Client: The target is the anti-sigma F factor antagonist from Bacillales Family X. Incertae Sedis.

Target sequence: MFALETEKRDQVLIVRLSGELDHHTAPELRTALDRAIDGDGVRDIVLNLSALSFMDSSGIGVLLGRYKKVQSVGGRLVVCGLGPTVRRIFELAGLLKILTVAASEAEALDALGVA

Starting minibinder: SNYNFSDEDEEKVVEKAEEVLKGEKDPFLSLFLRSIIKNNPKLILEYAKEAGLSIKEVLEALEKFLKEAMKGFYQ

A model of the two together, with the target as the first chain:
Amino acid sequence: MFALETEKRDQVLIVRLSGELDHHTAPELRTALDRAIDGDGVRDIVLNLSALSFMDSSGIGVLLGRYKKVQSVGGRLVVCGLGPTVRRIFELAGLLKILTVAASEAEALDALGVA
Amino acid sequence: SNYNFSDEDEEKVVEKAEEVLKGEKDPFLSLFLRSIIKNNPKLILEYAKEAGLSIKEVLEALEKFLKEAMKGFYQ
């Protein structure tokens, strides 16, 4: 069961995912981020994956697309809350080489300069 | 079923990735996916050995992985 929650702090959007990210659930993530960036003036995203239990190859593609979108507007994407399973997926897919990873939402906000 | 993969199998992994990625037009995505596969085909085969996959099953899974990642990128 997939769920997406958002919280805006200044010009940063915190996005919290639970369940599994795959081709059935990816459009909701895309829509939420695109609306925030294109319509609400958000530039920086904190993506909290602590409640995400799994991600398949289409989910990896979706994350790469969102990463490119955020970079295209001069923003930063920070990921946090990687559990062992999702961290291993990030390692195998090489995502740790390009994504900024923080231990928590608080650390991610600090990295973005938001108190 | 465990398989002992050879240097030829490593070459097949790289060749399959190149074949699948030839059609990808986004240079960021293409470069990212190529670098994962081409820089460490042994790692892919180590995980496949633990899963008991034959080289044929590895190449099929790799093709599926790359195509699904490319598809997801544009969603």
């Amino acid at each position: 069961m997939f769920a997406l929650e958002t919280e805006k702090r200044d010009q940063v959007l915190i996005v919290r995912l639970s369940g599994e990210l795959d081709h059935h659930t990816a459009p909701e993530l895309r829509t939420a981020l695109d609306r925030a960036i294109d319509g609400d003036g958000v530039r920086d995203i904190v993506l909290n994956l602590s409640a995400l239990s799994f991600m398949d190859s289409s989910g990896i593609g979706v994350l790469l697309g969102r990463y490119k979108k955020v970079q295209s507007v001069g923003g930063r994407l920070v990921v946090c809350g990687l559990g062992p399973t999702v961290r291993r997926i990030f390692e195998l897919a090489g995502l740790l080489k390009i994504l900024t990873v923080a231990a928590s939402e608080a650390e991610a906000l600090d990295a973005l300069g938001v108190a | 079923s465990n398989y002992n993969f050879s240097d030829e199998d490593e070459e097949k992994v790289v060749e399959k990735a190149e074949e699948v990625l030839k059609g990808e037009k986004d240079p960021f995505l293409s470069l990212f996916l190529r670098s994962i596969i081409k820089n460490n085909p042994k790692l892919i085969l180590e995980y496949a050995k633990e899963a008991g996959l034959s080289i044929k099953e590895v190449l099929e899974a790799l093709e599926k992985f790359l195509k699904e990642a490319m598809k997801g990128f544009y969603q």

Consultant: Every structure and every effect on binding here is a computed judgment about a modelled interface, not a measurement.

Client: What happens with p.Leu29Arg in the binder's second helix and p.Phe73Leu in its fourth?

Consultant: The pair is predicted to be severely damaging, so the starting design remains the incumbent. Originally, binder Leu29 only grazes target Leu64, while Phe73 lies across target Gly61, Leu64, Gly65 and Lys68. The candidate cannot be placed reliably; either the new charge or the lost ring could be responsible.

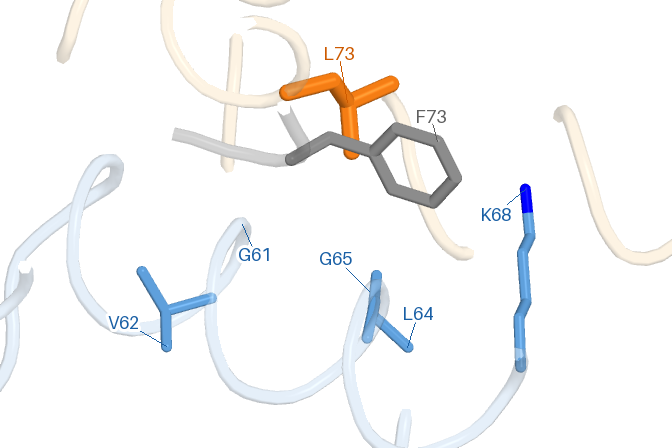
Close-up of p.Phe73Leu, with the old side chain gray, the new one orange, and target Gly61, Leu64, Gly65 and Lys68 blue. Dashes in these pictures mark polar contacts in a single prediction; only those that persist from model to model count as bonds in the text.

Client: And p.Phe28Val in helix 2 with p.Ala69Ile in helix 4?

Consultant: This candidate ranks about level and is not kept. Valine retains target Tyr67 and Lys68 but gives up Leu64 and Ile98. Isoleucine settles against target Ser57, Ile60 and Gly61, a patch alanine hardly reaches. A loss and a gain may be cancelling.

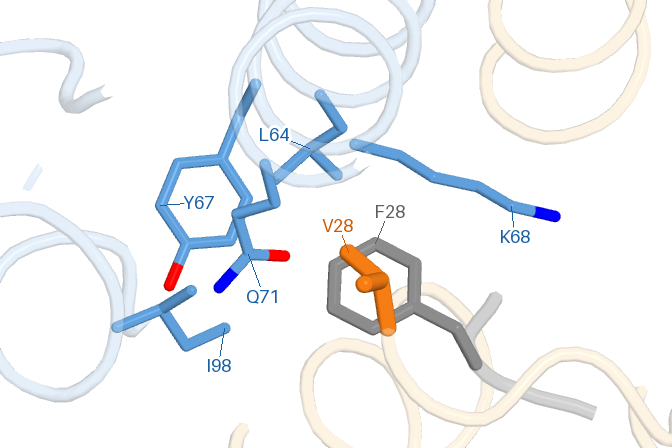
Mutation p.Phe28Val beside target Leu64, Tyr67, Lys68 and Ile98.

Client: What about p.Tyr47Gln in helix 3 with p.Glu68Gln in helix 4?

Consultant: It is predicted to bind better and becomes the incumbent. Position 47 largely withdraws from target Leu92. Binder Glu68 rests against target Ser57 and Ser58, whereas Gln68 hydrogen-bonds to Ser57, which also gains contacts with binder Ala69 and the Phe65 backbone. A neutral amide may suit these serines, though neither mutation is isolated.

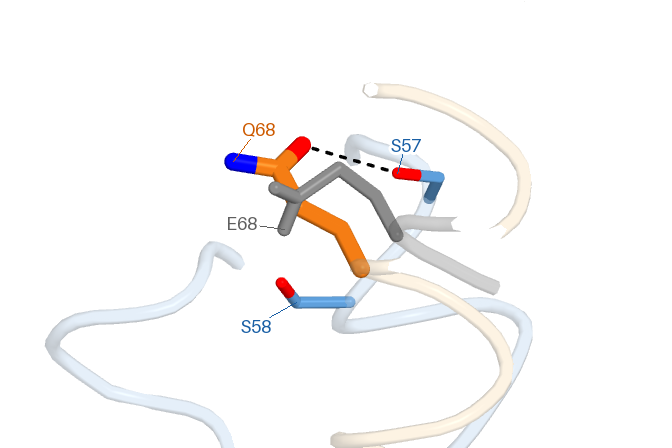
Mutation p.Glu68Gln with target Ser57 and Ser58.

Client: How does p.Leu43Gln fare alone?

Consultant: It is predicted to be tolerated, without displacing the incumbent. In binder helix 3, leucine leans on target Leu92, which glutamine merely brushes. That hydrophobic contact apparently contributes little.

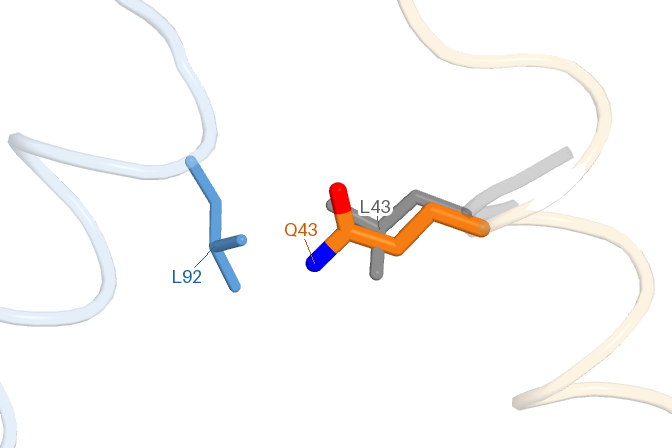
Mutation p.Leu43Gln next to target Leu92.

Client: What do p.Phe32Met and p.Ala69Glu do together?

Consultant: They are computed to be strongly unfavorable. In the incumbent, Phe32 on helix 2 nestles among target Leu64, Gly94, Leu95 and Ile98, and Ala69 meets target Ser57. No dependable complex emerges for the candidate. Burying a carboxylate at 69 could be costly, but methionine may share the blame.

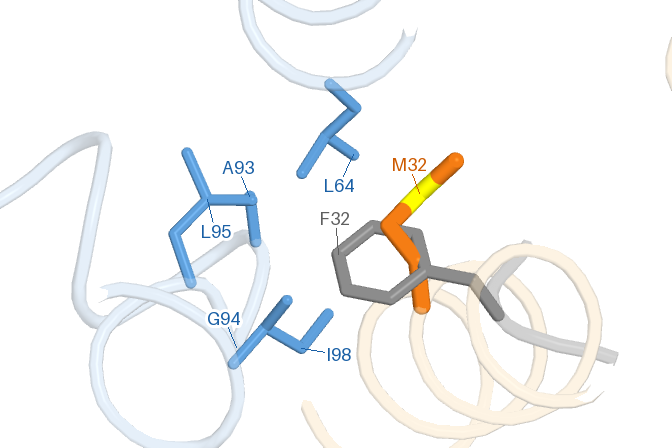
Mutation p.Phe32Met among target Leu64, Gly94, Leu95 and Ile98.

Client: And p.Gln47Asn with p.Phe65Tyr?

Consultant: That candidate ranks lower. The shorter asparagine loses glutamine's faint touch on target Arg88 and Leu92. In helix 4, tyrosine keeps phenylalanine's contacts with target Ser57 and Ile60, including the backbone hydrogen bond to Ser57. The contacts do not clearly explain the drop.

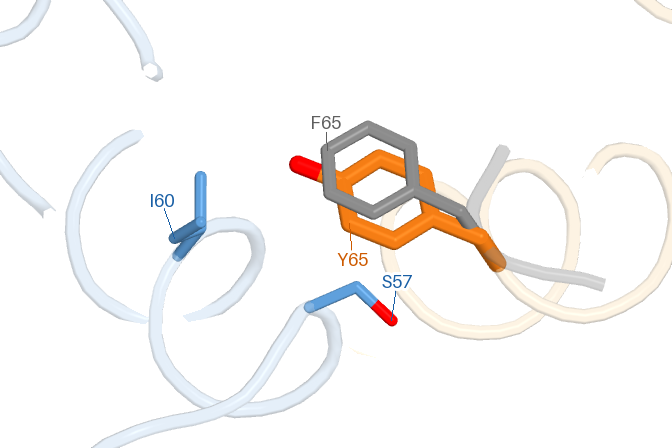
Mutation p.Phe65Tyr alongside target Ser57 and Ile60.

Client: What is the prediction for p.Phe32Leu with p.Phe73Val?

Consultant: It underperforms badly in silico, with no trustworthy placement. Both original rings touch target Leu64, and binder Phe73 also covers target Gly61 and Gly65. Glycines leave a flat stretch of helix, which a small branched side chain may cover poorly, although the two mutations cannot be separated here.

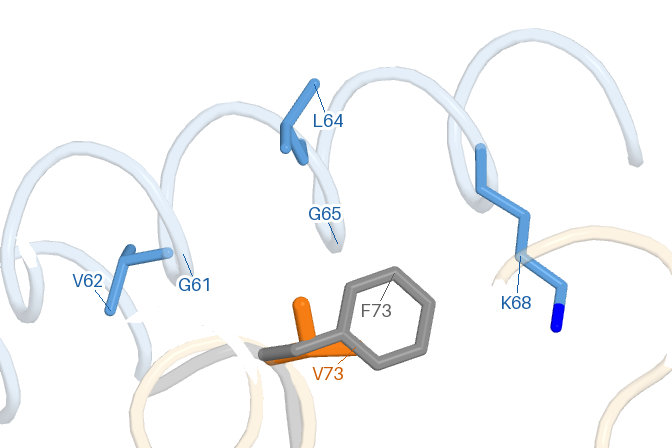
Mutation p.Phe73Val with target Gly61, Leu64, Gly65 and Lys68.

Client: And p.Phe32Val by itself?

Consultant: It is computed to be roughly neutral and is not adopted. Valine still reaches target Leu64 and Ile98 but loses Gly94 and Leu95, while binder Phe28 trades target Ile98 for Lys68. A ring at 32 therefore seems dispensable, which casts suspicion on the partner mutations in the methionine and leucine candidates.

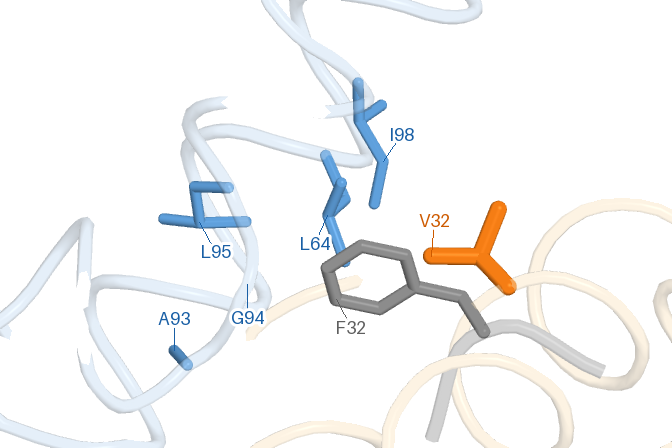
Mutation p.Phe32Val near target Leu64, Gly94, Leu95 and Ile98.

Client: How about p.Asp26His, in the loop before helix 2, with p.Ala69Gly?

Consultant: The pair is predicted to bind worse. Binder Asp26 forms a salt bridge with target Lys68, whereas histidine finds no lasting partner. Glycine loosens the contact with target Ser57 and generally destabilizes helices. Either loss might outweigh a new hydrogen bond from binder Gln47 to target Arg88.

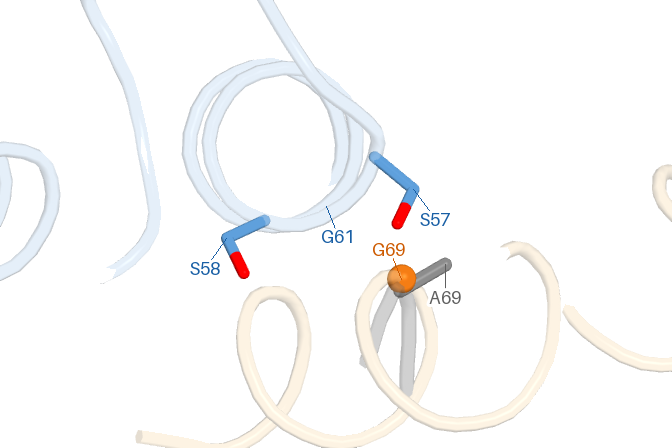
Mutation p.Ala69Gly facing target Ser57, Ser58 and Gly61.

Client: What comes of p.Phe28Leu with p.Phe65Tyr?

Consultant: This combination is computed to be unfavorable. Leucine keeps target Leu64 and Tyr67 but exchanges Ile98 for Lys68, and binder Phe32 slips off target Gly94. Tyrosine again preserves the contacts at 65. Its presence in both lower-ranking pairs hints that the hydroxyl is unwelcome, without proving it.

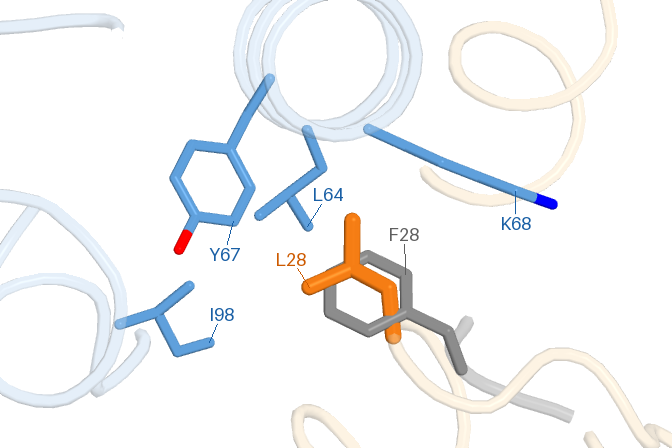
Mutation p.Phe28Leu beside target Leu64, Tyr67, Lys68 and Ile98.

Client: And p.Asp26Pro with p.Phe73Trp?

Consultant: It ranks far below the incumbent, and its binding arrangement is uncertain. Proline cannot reproduce aspartate's salt bridge to target Lys68, and tryptophan may fit poorly where phenylalanine lies over target Gly61 and Gly65. Either could account for the result.

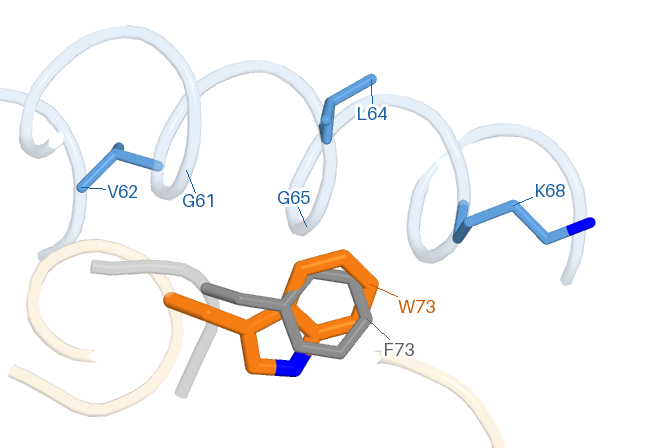
Mutation p.Phe73Trp with target Gly61, Leu64, Gly65 and Lys68.

Client: What about p.Ile36Val in helix 2 and p.Asn40Phe in the following loop?

Consultant: Together they are predicted to be highly damaging. Binder Ile36 contacts target Ala93, while Asn40 has no consistent partner on the target. The candidate yields no credible complex, so contacts offer no explanation. Perhaps the loop needs asparagine to hold its shape.

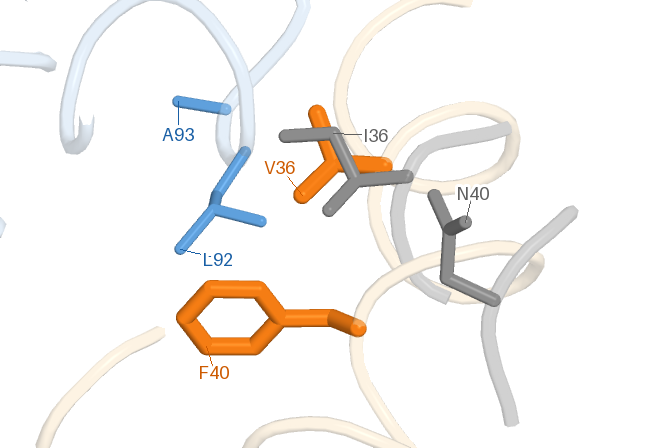
Mutations p.Ile36Val and p.Asn40Phe near target Leu92 and Ala93.

Client: How do p.Phe65Thr and p.Gly72Asn, both in helix 4, compare?

Consultant: They rank much lower, with no well-defined docking. Binder Phe65 covers target Ser57 and Ile60, while Gly72 only skims target Ser58, Gly61 and Val62. Threonine offers less hydrophobic surface and suits helices less well, a plausible cause that this pair alone cannot establish.

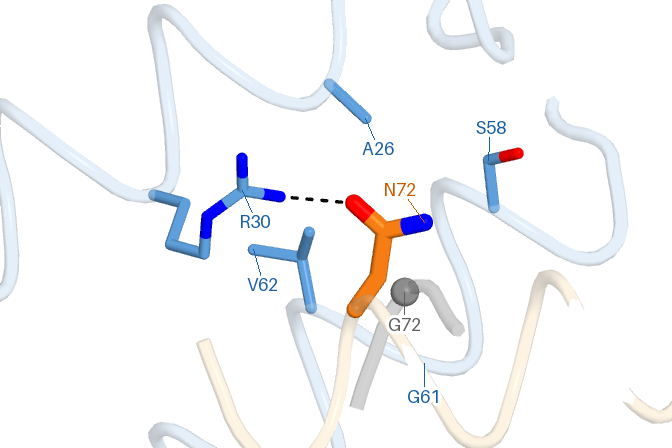
Mutation p.Gly72Asn with target Ser58, Gly61 and Val62.

Client: What does p.Ala69Ile do on its own?

Consultant: It is predicted to be advantageous and joins Gln47 and Gln68 in the incumbent. Alanine engages only target Ser57; isoleucine extends to Ile60 too. Binder Asp26 also draws against target Lys68, although the Phe65 backbone loses its hydrogen bond to target Ser57. Better hydrophobic filling probably explains the gain.

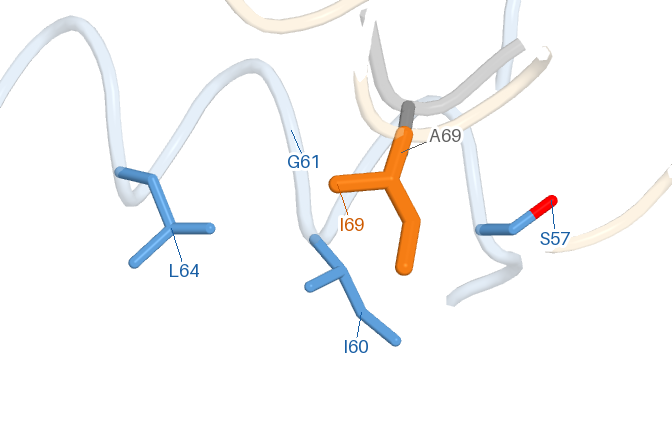
Mutation p.Ala69Ile facing target Ser57, Ile60, Gly61 and Leu64.

Client: And p.Phe32Asn with p.Ile69Tyr?

Consultant: That candidate is predicted to bind far worse. Asparagine retains target Ile98 but abandons Leu64, Gly94 and Leu95. Tyrosine keeps target Ile60 and shifts from Ser57 toward Gly61 and Leu64, while binder Phe65 loses target Ile60. One site may be underfilled and the other crowded.

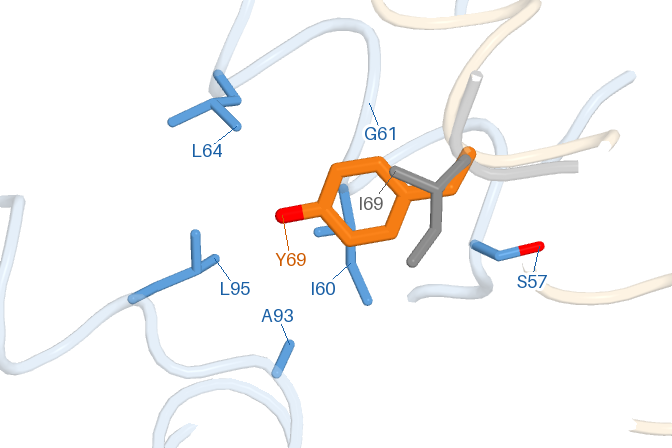
Mutation p.Ile69Tyr among target Ser57, Ile60, Gly61 and Leu64.

Client: What is the effect of p.Gln68Asp?

Consultant: It underperforms in silico. Both side chains touch and hydrogen-bond to target Ser57, so the contacts do not reveal why. A preference for a neutral residue would fit the earlier glutamate replacement too, though aspartate's shorter reach could also matter.

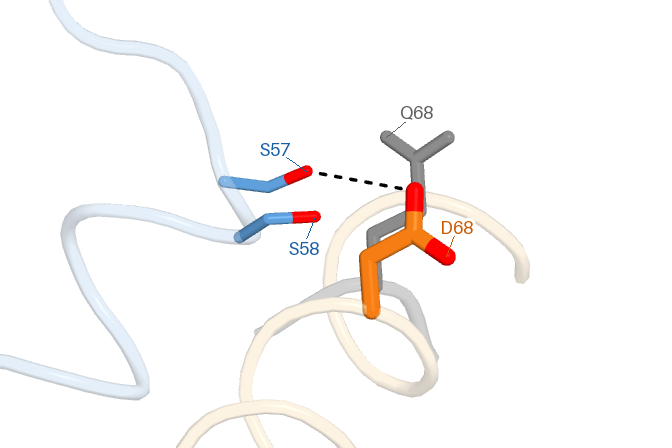
Mutation p.Gln68Asp with target Ser57 and Ser58.

Client: How about p.Phe32His with p.Ile36Val?

Consultant: The pair is computed to be favorable, and both are carried forward. Histidine loses target Leu95 but keeps Leu64, Gly94 and Ile98, adding a hydrogen bond to the Ala93 backbone. Valine stays on target Ala93 and releases Gly94. A ring with a polar edge may suit this site, though the credit cannot be divided. Valine's presence here also points toward p.Asn40Phe as the earlier problem.

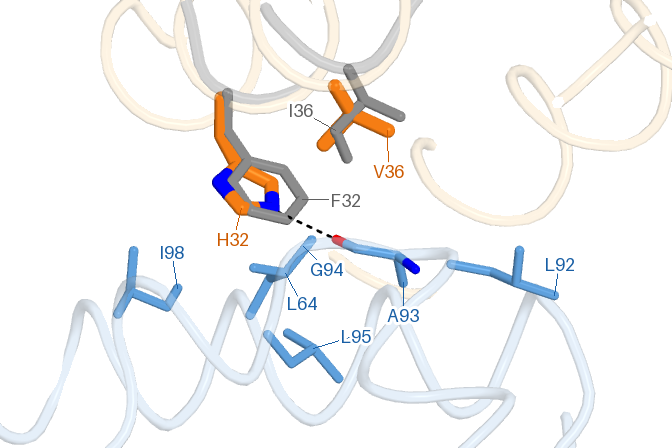
Mutations p.Phe32His and p.Ile36Val beside target Leu64, Ala93, Gly94 and Ile98.

Client: What follows from p.Phe73Pro with p.Gln75Glu at the binder's C terminus?

Consultant: They are computed to be very unfavorable, leaving no reliable arrangement. In the incumbent, Phe73 covers target Gly61, Leu64 and Gly65, and Gln75 makes a backbone hydrogen bond to target Arg30. Proline removes the aromatic face and may distort the helix; the added charge's role is unresolved.

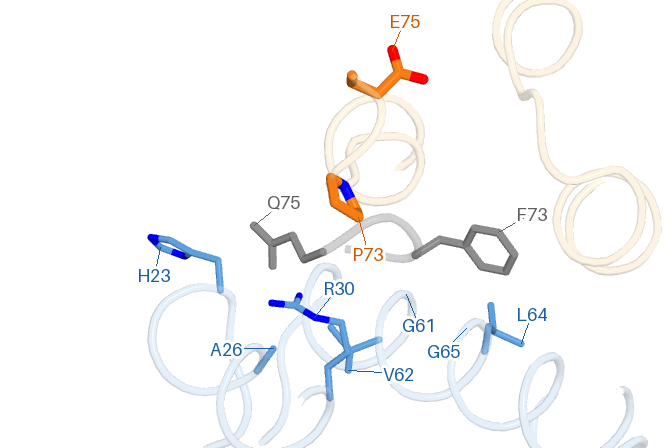
Mutations p.Phe73Pro and p.Gln75Glu laid onto the earlier design's pose, near target Arg30, Gly61, Leu64 and Gly65.

Client: And p.Glu60Lys with p.Gly72Asn, both in helix 4?

Consultant: This candidate outperforms the incumbent in silico and replaces it. Binder position 60 has no persistent target contact either way. Asparagine rests against target Ser58 and Gly61, which glycine scarcely reaches. Binder Phe73 leaves target Gly61, gaining Lys68 and a backbone hydrogen bond to Arg66, while binder Gln75 switches its hydrogen bonding from target Arg30 to Asp34. Asparagine may reseat the helix end, though lysine could contribute indirectly. The earlier setback with Asn72 now looks more attributable to p.Phe65Thr.

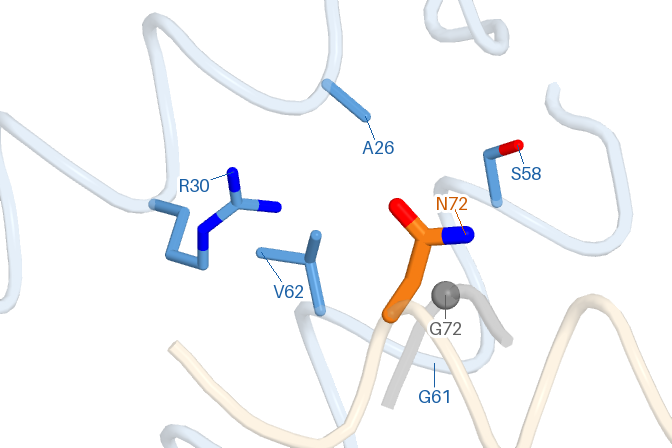
Mutation p.Gly72Asn alongside target Arg30, Ser58, Gly61 and Val62.

Client: Which design is best overall?

Consultant: This last incumbent, which ranks far higher than the start and has a confidently predicted interface. It carries p.Phe32His, p.Ile36Val, p.Tyr47Gln, p.Glu60Lys, p.Glu68Gln, p.Ala69Ile and p.Gly72Asn.

Its sequence: SNYNFSDEDEEKVVEKAEEVLKGEKDPFLSLHLRSVIKNNPKLILEQAKEAGLSIKEVLKALEKFLKQIMKNFYQ

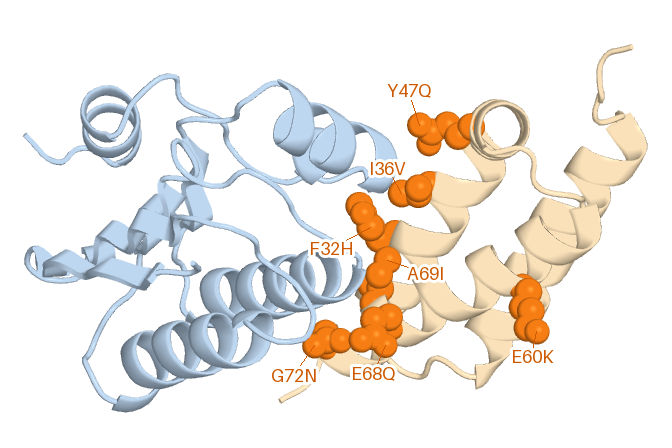
The whole final complex, with the target pale blue, the binder pale orange and side chains that differ from the start as orange spheres.

Client: So what does this target want from a binder?

Consultant: The predictions favor a largely hydrophobic interface carried by binder helices 2 and 4. On helix 4, that means Phe65 and a medium-sized aliphatic residue, Ile69, over target Ser57 and Ile60, with Phe73 against target Leu64 and Gly65. Only isoleucine's benefit is shown in isolation. Neutral amides at binder positions 68, 72 and 75 appear to suit the polar rim at target Ser58 and Asp34.

On helix 2, they favor Phe28 against target Leu64, Tyr67, Lys68 and Ile98, histidine at 32 to combine packing with a hydrogen bond to the target backbone, and a small hydrophobic residue at 36 against target Ala93. The binder's acidic Asp26 pairs with target Lys68, while helix 3 contacts with target Leu92 seem to matter less.

They disfavor aspartate at binder position 68. With less certainty, because these mutations come in pairs, they also argue against replacing Asp26, Asn40, Phe65 or Phe73, and against glycine, glutamate or tyrosine at 69.